Nanobody variants against a methyltransferase domain-containing protein

The target, a methyltransferase domain-containing protein from Pseudomonadota: MSARHQEILKDNLFTGKIGAEYEFLRIMCPNHTVLAKRVGETVAEWKPGAALKGVEVGCGTGISTLALLAARDDLTLIAIDSAAKMIDQARESLADYVSRGRVDFRQADALEALKALPAASVDVVASNYAIHNFTQDYRAQVLAEIHRVLVPGGLFVNGDRYAIDDRAAHLADTQAMVRQWFRLFRELDRLDLLEDWIVHLYSDESPEHIMYYQPSLTQLAETGFAVTVDFREGVDTLLKAIKT

The starting nanobody, numbered sequentially rather than by an antibody scheme: EVQLVESGGGVVQPGGSLRLSCAASGFPSKGGVMYWYRQAAGIERELIASIFSDGSTNYVDSVKGRFTISRDNSENTMYLQMNSLRAEDTGLYYCAKLTLSSNFRPGWFGGVKFVWGQGTLVTVSS

Modelled complex:
Amino acid sequence: MSARHQEILKDNLFTGKIGAEYEFLRIMCPNHTVLAKRVGETVAEWKPGAALKGVEVGCGTGISTLALLAARDDLTLIAIDSAAKMIDQARESLADYVSRGRVDFRQADALEALKALPAASVDVVASNYAIHNFTQDYRAQVLAEIHRVLVPGGLFVNGDRYAIDDRAAHLADTQAMVRQWFRLFRELDRLDLLEDWIVHLYSDESPEHIMYYQPSLTQLAETGFAVTVDFREGVDTLLKAIKT
Amino acid sequence: EVQLVESGGGVVQPGGSLRLSCAASGFPSKGGVMYWYRQAAGIERELIASIFSDGSTNYVDSVKGRFTISRDNSENTMYLQMNSLRAEDTGLYYCAKLTLSSNFRPGWFGGVKFVWGQGTLVTVSS
Repeated sequence: MSARHQEILKDNLFTGKIGAEYEFLRIMCPNHTVLAKRVGETVAEWKPGAALKGVEVGCGTGISTLALLAARDDLTLIAIDSAAKMIDQARESLADYVSRGRVDFRQADALEALKALPAASVDVVASNYAIHNFTQDYRAQVLAEIHRVLVPGGLFVNGDRYAIDDRAAHLADTQAMVRQWFRLFRELDRLDLLEDWIVHLYSDESPEHIMYYQPSLTQLAETGFAVTVDFREGVDTLLKAIKT
Repeated sequence: EVQLVESGGGVVQPGGSLRLSCAASGFPSKGGVMYWYRQAAGIERELIASIFSDGSTNYVDSVKGRFTISRDNSENTMYLQMNSLRAEDTGLYYCAKLTLSSNFRPGWFGGVKFVWGQGTLVTVSS
């Protein structure tokens, strides 16, 4: 994707509710917005000149969905999230894309939605900051279904947090993030909201959920993917997984 | 009720200096990160500097060493000292302040709001 596409994408992303969320993420979690752009860029450069059918797992309020749809005009997307509130907001924010048949937002369990798709029926599966939320067993099943629904040579692109394998380094990274949260929420006189964020982080870091970097690359390879890591800073990683 | 008002813009020659001010009123919270953005014609508004209530700051590379953000919490006012101005610094300068509503939750950012000022124009031309 050219710098001109990124400039156009920026202009389209920075309005309304999605724009306020994007600005918040750019300030508080800058790699979230970096990875949303990189997911879009990766799909923009994938098999140019061919119309693509895609699936997005865990679309949330549509930040990365917009990055995907704006990246190329010949992509049609099924965007999945289990939360009704997320889907409702995403449909509203991307109503123009919905009306043009470019995206179909589905409130569904990710595994159930993927199982409903035929084998070898989609060109691309994309996700941004969603896969790390799954339990270990559920995640394994989702990755297997992503592999099944992709055409041979199809692409799974994921921008996500992958925990640092060195446990002391990962603890230090987590402590730095929590320190940042205390500073922000104290600054805003909203420590009452920080409790929810700490509980959320505790779940993400639990043995049932934590997604370590090297074991995850091994897991993708064992699922049948050839994996390339195009970006990694701390825990924040953009990877491509090609169905072999 | 909440309001941000920028002032101090004007016309200046390359190499010159300007000091911008942003007065905040009507905010219930004592703190909050304050920001300076700029917008050149035909270009998207960009963040250039930020300051926490404890005085710590961040800058984008294009203004580092030339611009200094500061704040006076007793006056609820933020400043941007702009030195060594270049033609590329021409634009409309906005201040902004982050607020969080009570319905803000992890994973859903719909409770995030930015309050914006009306902007003050800076023109750098010979």

The site is mostly helical. Target residues F24, L25, I27, L188, L193 and W197 offer a hydrophobic surface to the binder's CDR3, while the target's E187 takes hydrogen bonds from CDR1 and CDR2. Every structure and binding outcome here is a computed prediction, not a measurement. Each mutant is made from and compared with the incumbent, the best design so far.

Does L98W with S101I reduce the binder's affinity for the target? Yes, predicted affinity falls. In CDR3, L98 rests against the target's F24 and L188, while S101 only grazes its R190 and L193. The mutant cannot be placed reliably. Tryptophan may be too bulky at position 98, but the two changes cannot be separated.

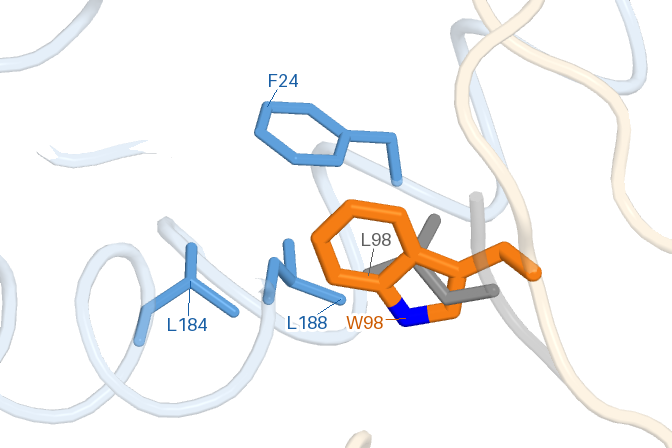
L98W laid onto the incumbent's pose near target F24, L184 and L188, with the old side chain gray, the new one orange and the target's residues blue. In every panel, a dashed line is a polar contact in that particular model; the text counts only contacts that most of the models share.

Does S102Y do anything to binding at all? Yes, it is predicted to weaken it. This CDR3 serine only brushes the target's R190 and L193, and the tyrosine mutant has no dependable pose. A large ring may fit poorly here, though the contacts do not establish a cause.

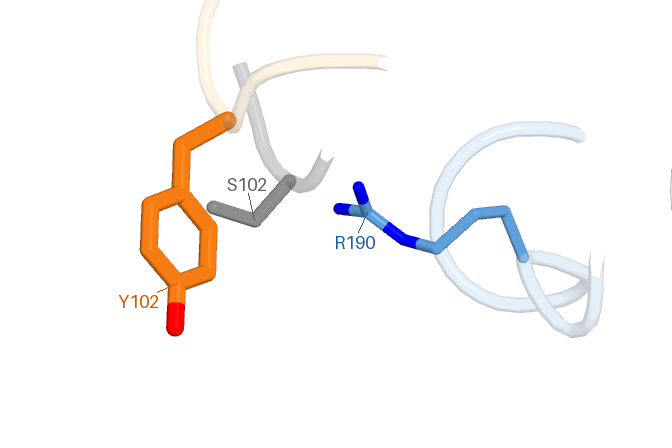
S102Y beside target R190.

Should F109M be considered a gain-of-binding variant? No, modelled binding is about the same, and the starting design stays. Both side chains at this CDR3 position lie against the target's E21, F24, L25 and W197, suggesting that flexible, hydrophobic methionine can cover much the same surface as the ring.

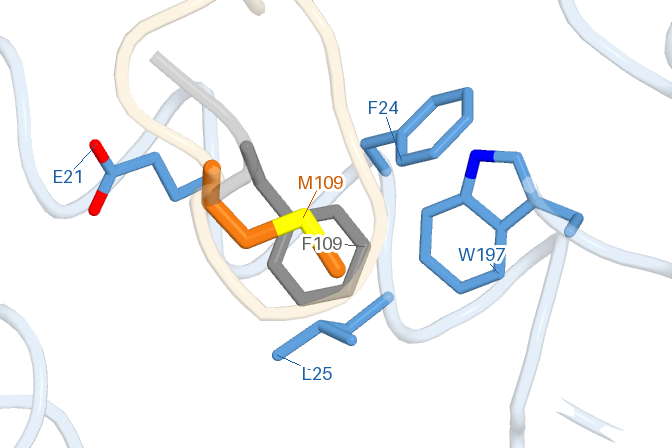
F109M among target E21, F24, L25 and W197.

Does S53T with S56M reduce affinity? No, this CDR2 pair leaves predicted affinity about as it is, and is not kept. Threonine retains a hydroxyl and the hydrogen bonds to target E187, while methionine settles against target R183, which S56 hardly reaches. The framework gains contacts with target Y22 and R26, but binder G110 loses its backbone hydrogen bond to target E21.

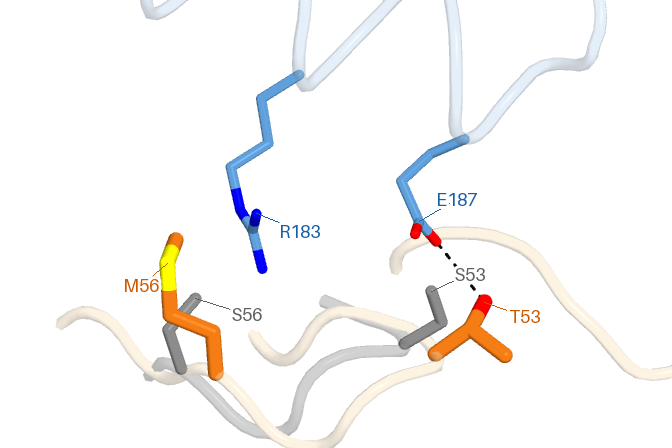
S53T and S56M with target R183 and E187.

Does S102E with V112W have any effect on binding? Yes, computed binding weakens. In CDR3, S102 skims the target's R190 and L193, and V112 sits against its F24. No trustworthy pose emerges for the mutant, so the new charge, the added bulk or both could be responsible.

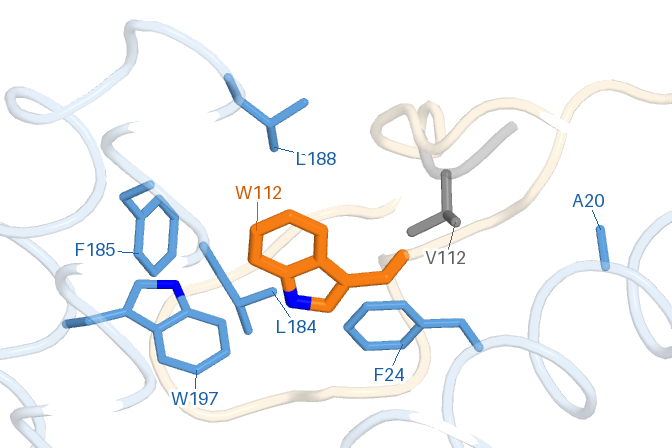
V112W with target A20, F24, L184, F185, L188 and W197.

Should S102Y with P106Y count as a gain-of-binding mutant? No, it is predicted to lose binding. The incumbent's P106 holds part of CDR3 against target D196, W197 and H200, and the mutant's contacts are uncertain. Losing proline may loosen the loop, but S102Y is already unfavorable alone, so P106Y cannot be assigned the blame.

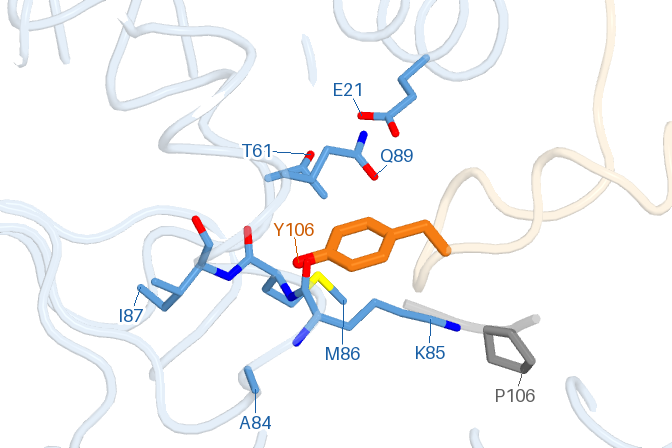
P106Y laid onto the incumbent's pose, with target residues including E21, K85, M86 and Q89.

Does L98I reduce the binder's affinity? No, it raises predicted affinity greatly, and this mutant becomes the incumbent. Isoleucine touches the same target residues as leucine, F24 and L188, but branches closer to the backbone, which may seat this part of CDR3 better. Elsewhere, framework Q39 and R45 gain hydrogen bonds to target N12, and binder V33 gains a backbone hydrogen bond to target E187 as G32 loses one. The benefit may therefore involve how the whole nanobody sits.

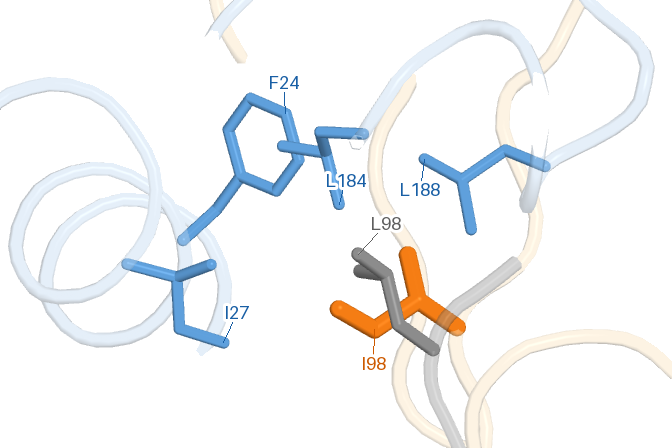
L98I among target F24, I27, L184 and L188.

Does G107W with V112M do anything to binding? Yes, it weakens modelled binding sharply. In the incumbent's CDR3, G107 lightly touches target M86 and W197, and V112 fits against target A20, E21 and F24. The mutant has no reliable placement. Both changes enlarge small residues, so crowding is plausible, although neither is tested alone.

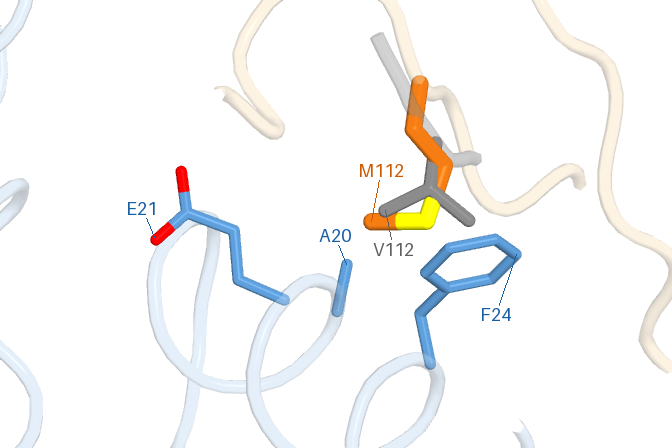
V112M beside target A20, E21 and F24.

Should L100Y with F104A be considered a gain-of-binding variant? Yes, it gains predicted binding, and both CDR3 changes join L98I in the incumbent. Beforehand, L100 and F104 both lie against target F24, F185 and L193, with L100 also reaching target L188 and R190, and F104 reaching target W197. Afterward, Y100 rests on just R190 and L193, without the former backbone hydrogen bond to R190, and A104 makes no lasting contact. Binder P106 also leaves target D196, W197 and H200, where binder W108 now lies, while framework E44 and R45 gain hydrogen bonds to the target loop from N12 to F14. The local losses do not explain an improvement. A rearranged interface may, but neither change can take the credit alone.

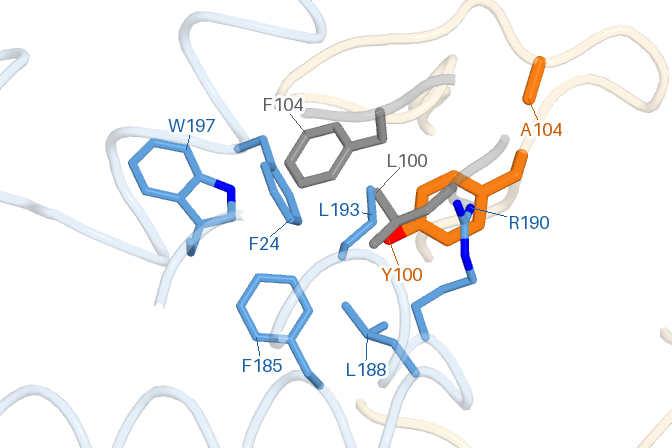
L100Y and F104A with target F24, F185, L188, R190, L193 and W197.

Does G107I reduce affinity for the target? Yes, predicted affinity drops steeply. The CDR3 glycine scarcely meets target L193, whereas isoleucine leans on target K85. Binder W108 and F109 gain contacts with target M86 and W197 respectively, but W108 loses its backbone hydrogen bond to W197. Glycine probably permits a loop shape that larger residues disturb.

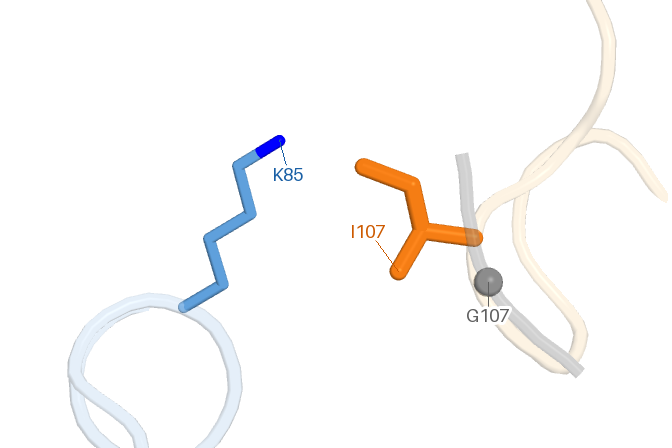
G107I beside target K85.

Does S53R affect binding at all? Yes, computed binding becomes much weaker. Arginine in CDR2 still hydrogen-bonds to target E187 and also lies against it, but forms no salt bridge despite the opposite charges. Elsewhere, binder E44 and W108 lose hydrogen bonds to target L13 and W197, and binder V112 loses contact with target A20. Accommodating the long side chain may shift the nanobody.

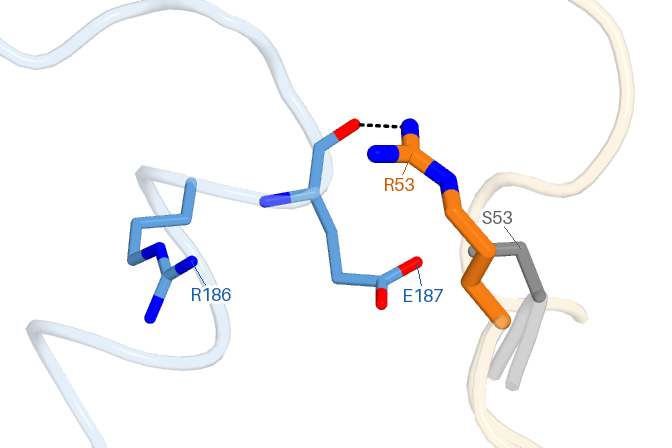
S53R with target R186 and E187.

Should P106S with G107I count as a gain-of-binding mutant? No, it loses modelled binding. Binder position 106 trades a glancing contact with target K85 for one with L193, and I107 now lies against target F24 and W197. Other CDR3 residues gain contacts, but binder W108 loses its hydrogen bond to target W197 and its packing against H200, and binder E44 loses its bond to target L13. The setback is smaller than with G107I alone, so serine may help the loop accommodate isoleucine.

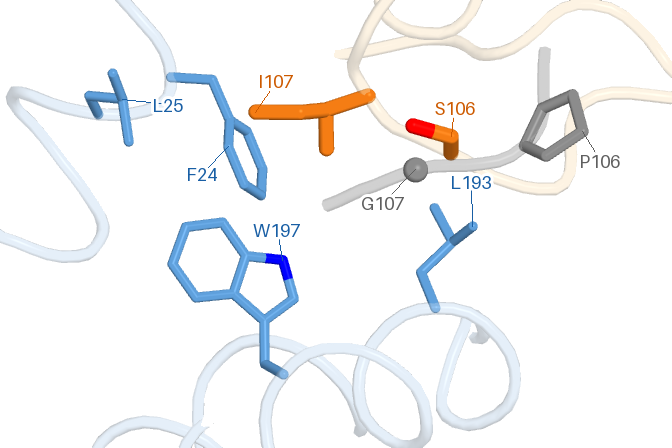
G107I and P106S with target F24, L25, L193 and W197, the incumbent laid onto the mutant's pose.

Does F109K with F114I reduce the binder's affinity? Yes, a large reduction is predicted. In CDR3, F109 covers target E21, F24 and L25, and F114 covers target A20, E23, F24 and I27. The mutant's pose is unresolved. Removing both rings and bringing a charge to this largely hydrophobic surface is a likely cause, with each change's share unknown.

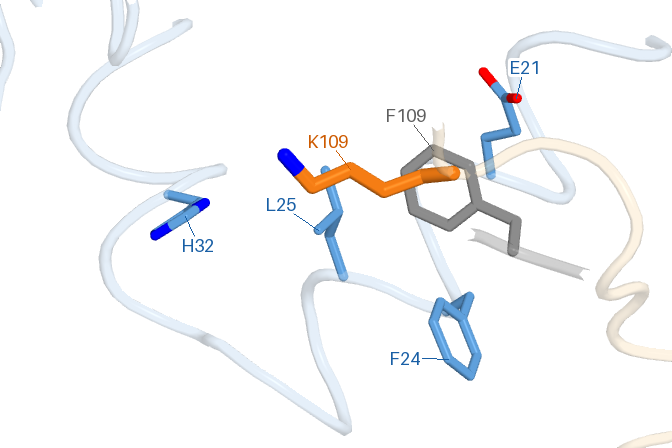
F109K with target E21, F24, L25 and H32.

Does F109L do anything to binding? Yes, it greatly weakens predicted binding. Leucine keeps contact with target E21 and F24 but misses L25, and binder V112 loses target A20. Methionine, which is tolerated in the starting design, does reach L25. Reach may thus matter more than aromaticity, although the two changes are made in different backgrounds.

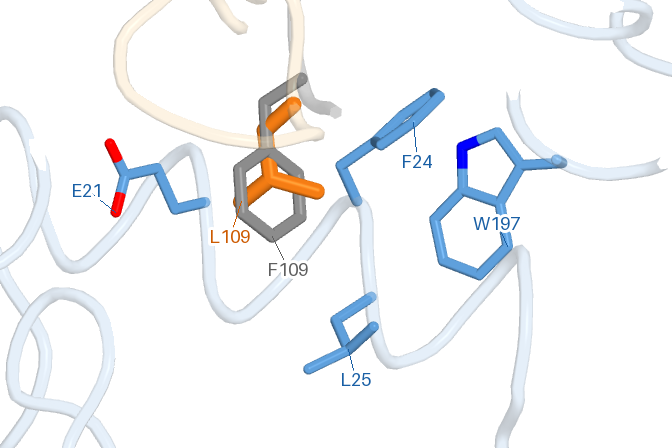
F109L among target E21, F24, L25 and W197.

The best design overall carries L98I, L100Y and F104A. Its interface is modelled with confidence, and it is predicted to bind far better than the start.

Its sequence: EVQLVESGGGVVQPGGSLRLSCAASGFPSKGGVMYWYRQAAGIERELIASIFSDGSTNYVDSVKGRFTISRDNSENTMYLQMNSLRAEDTGLYYCAKITYSSNARPGWFGGVKFVWGQGTLVTVSS

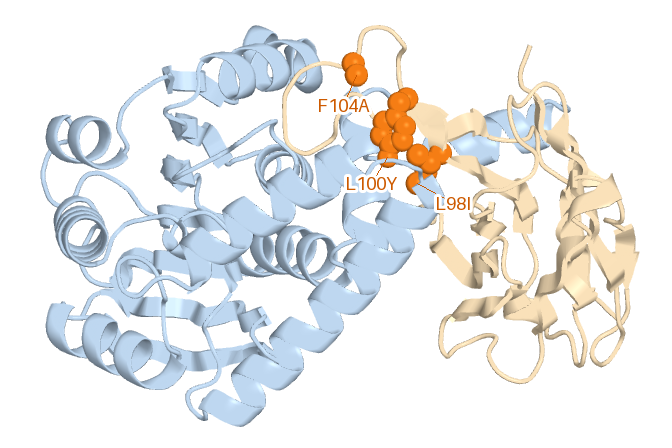
The whole final complex, with the target pale blue, the binder pale orange and the side chains that differ from the start as orange spheres.

The predictions favor a binder that surrounds target F24 with well-fitted hydrophobic side chains: isoleucine at 98, phenylalanine or perhaps another far-reaching nonpolar residue at 109, and the retained V112 and F114. They favor Y100 and A104 as a pair, with binder W108 against target D196, W197 and H200, and glycine beside it at 107. On the polar side, they favor a small hydroxyl residue at binder position 53 for target E187, along with framework hydrogen bonds from Q39, E44 and R45 to the target's N12 to F14 loop.

They argue against arginine at binder position 53, tyrosine at 102, isoleucine at 107 and leucine at 109. Extra bulk at 98 or 112 also looks unfavorable, though that evidence comes only from paired changes.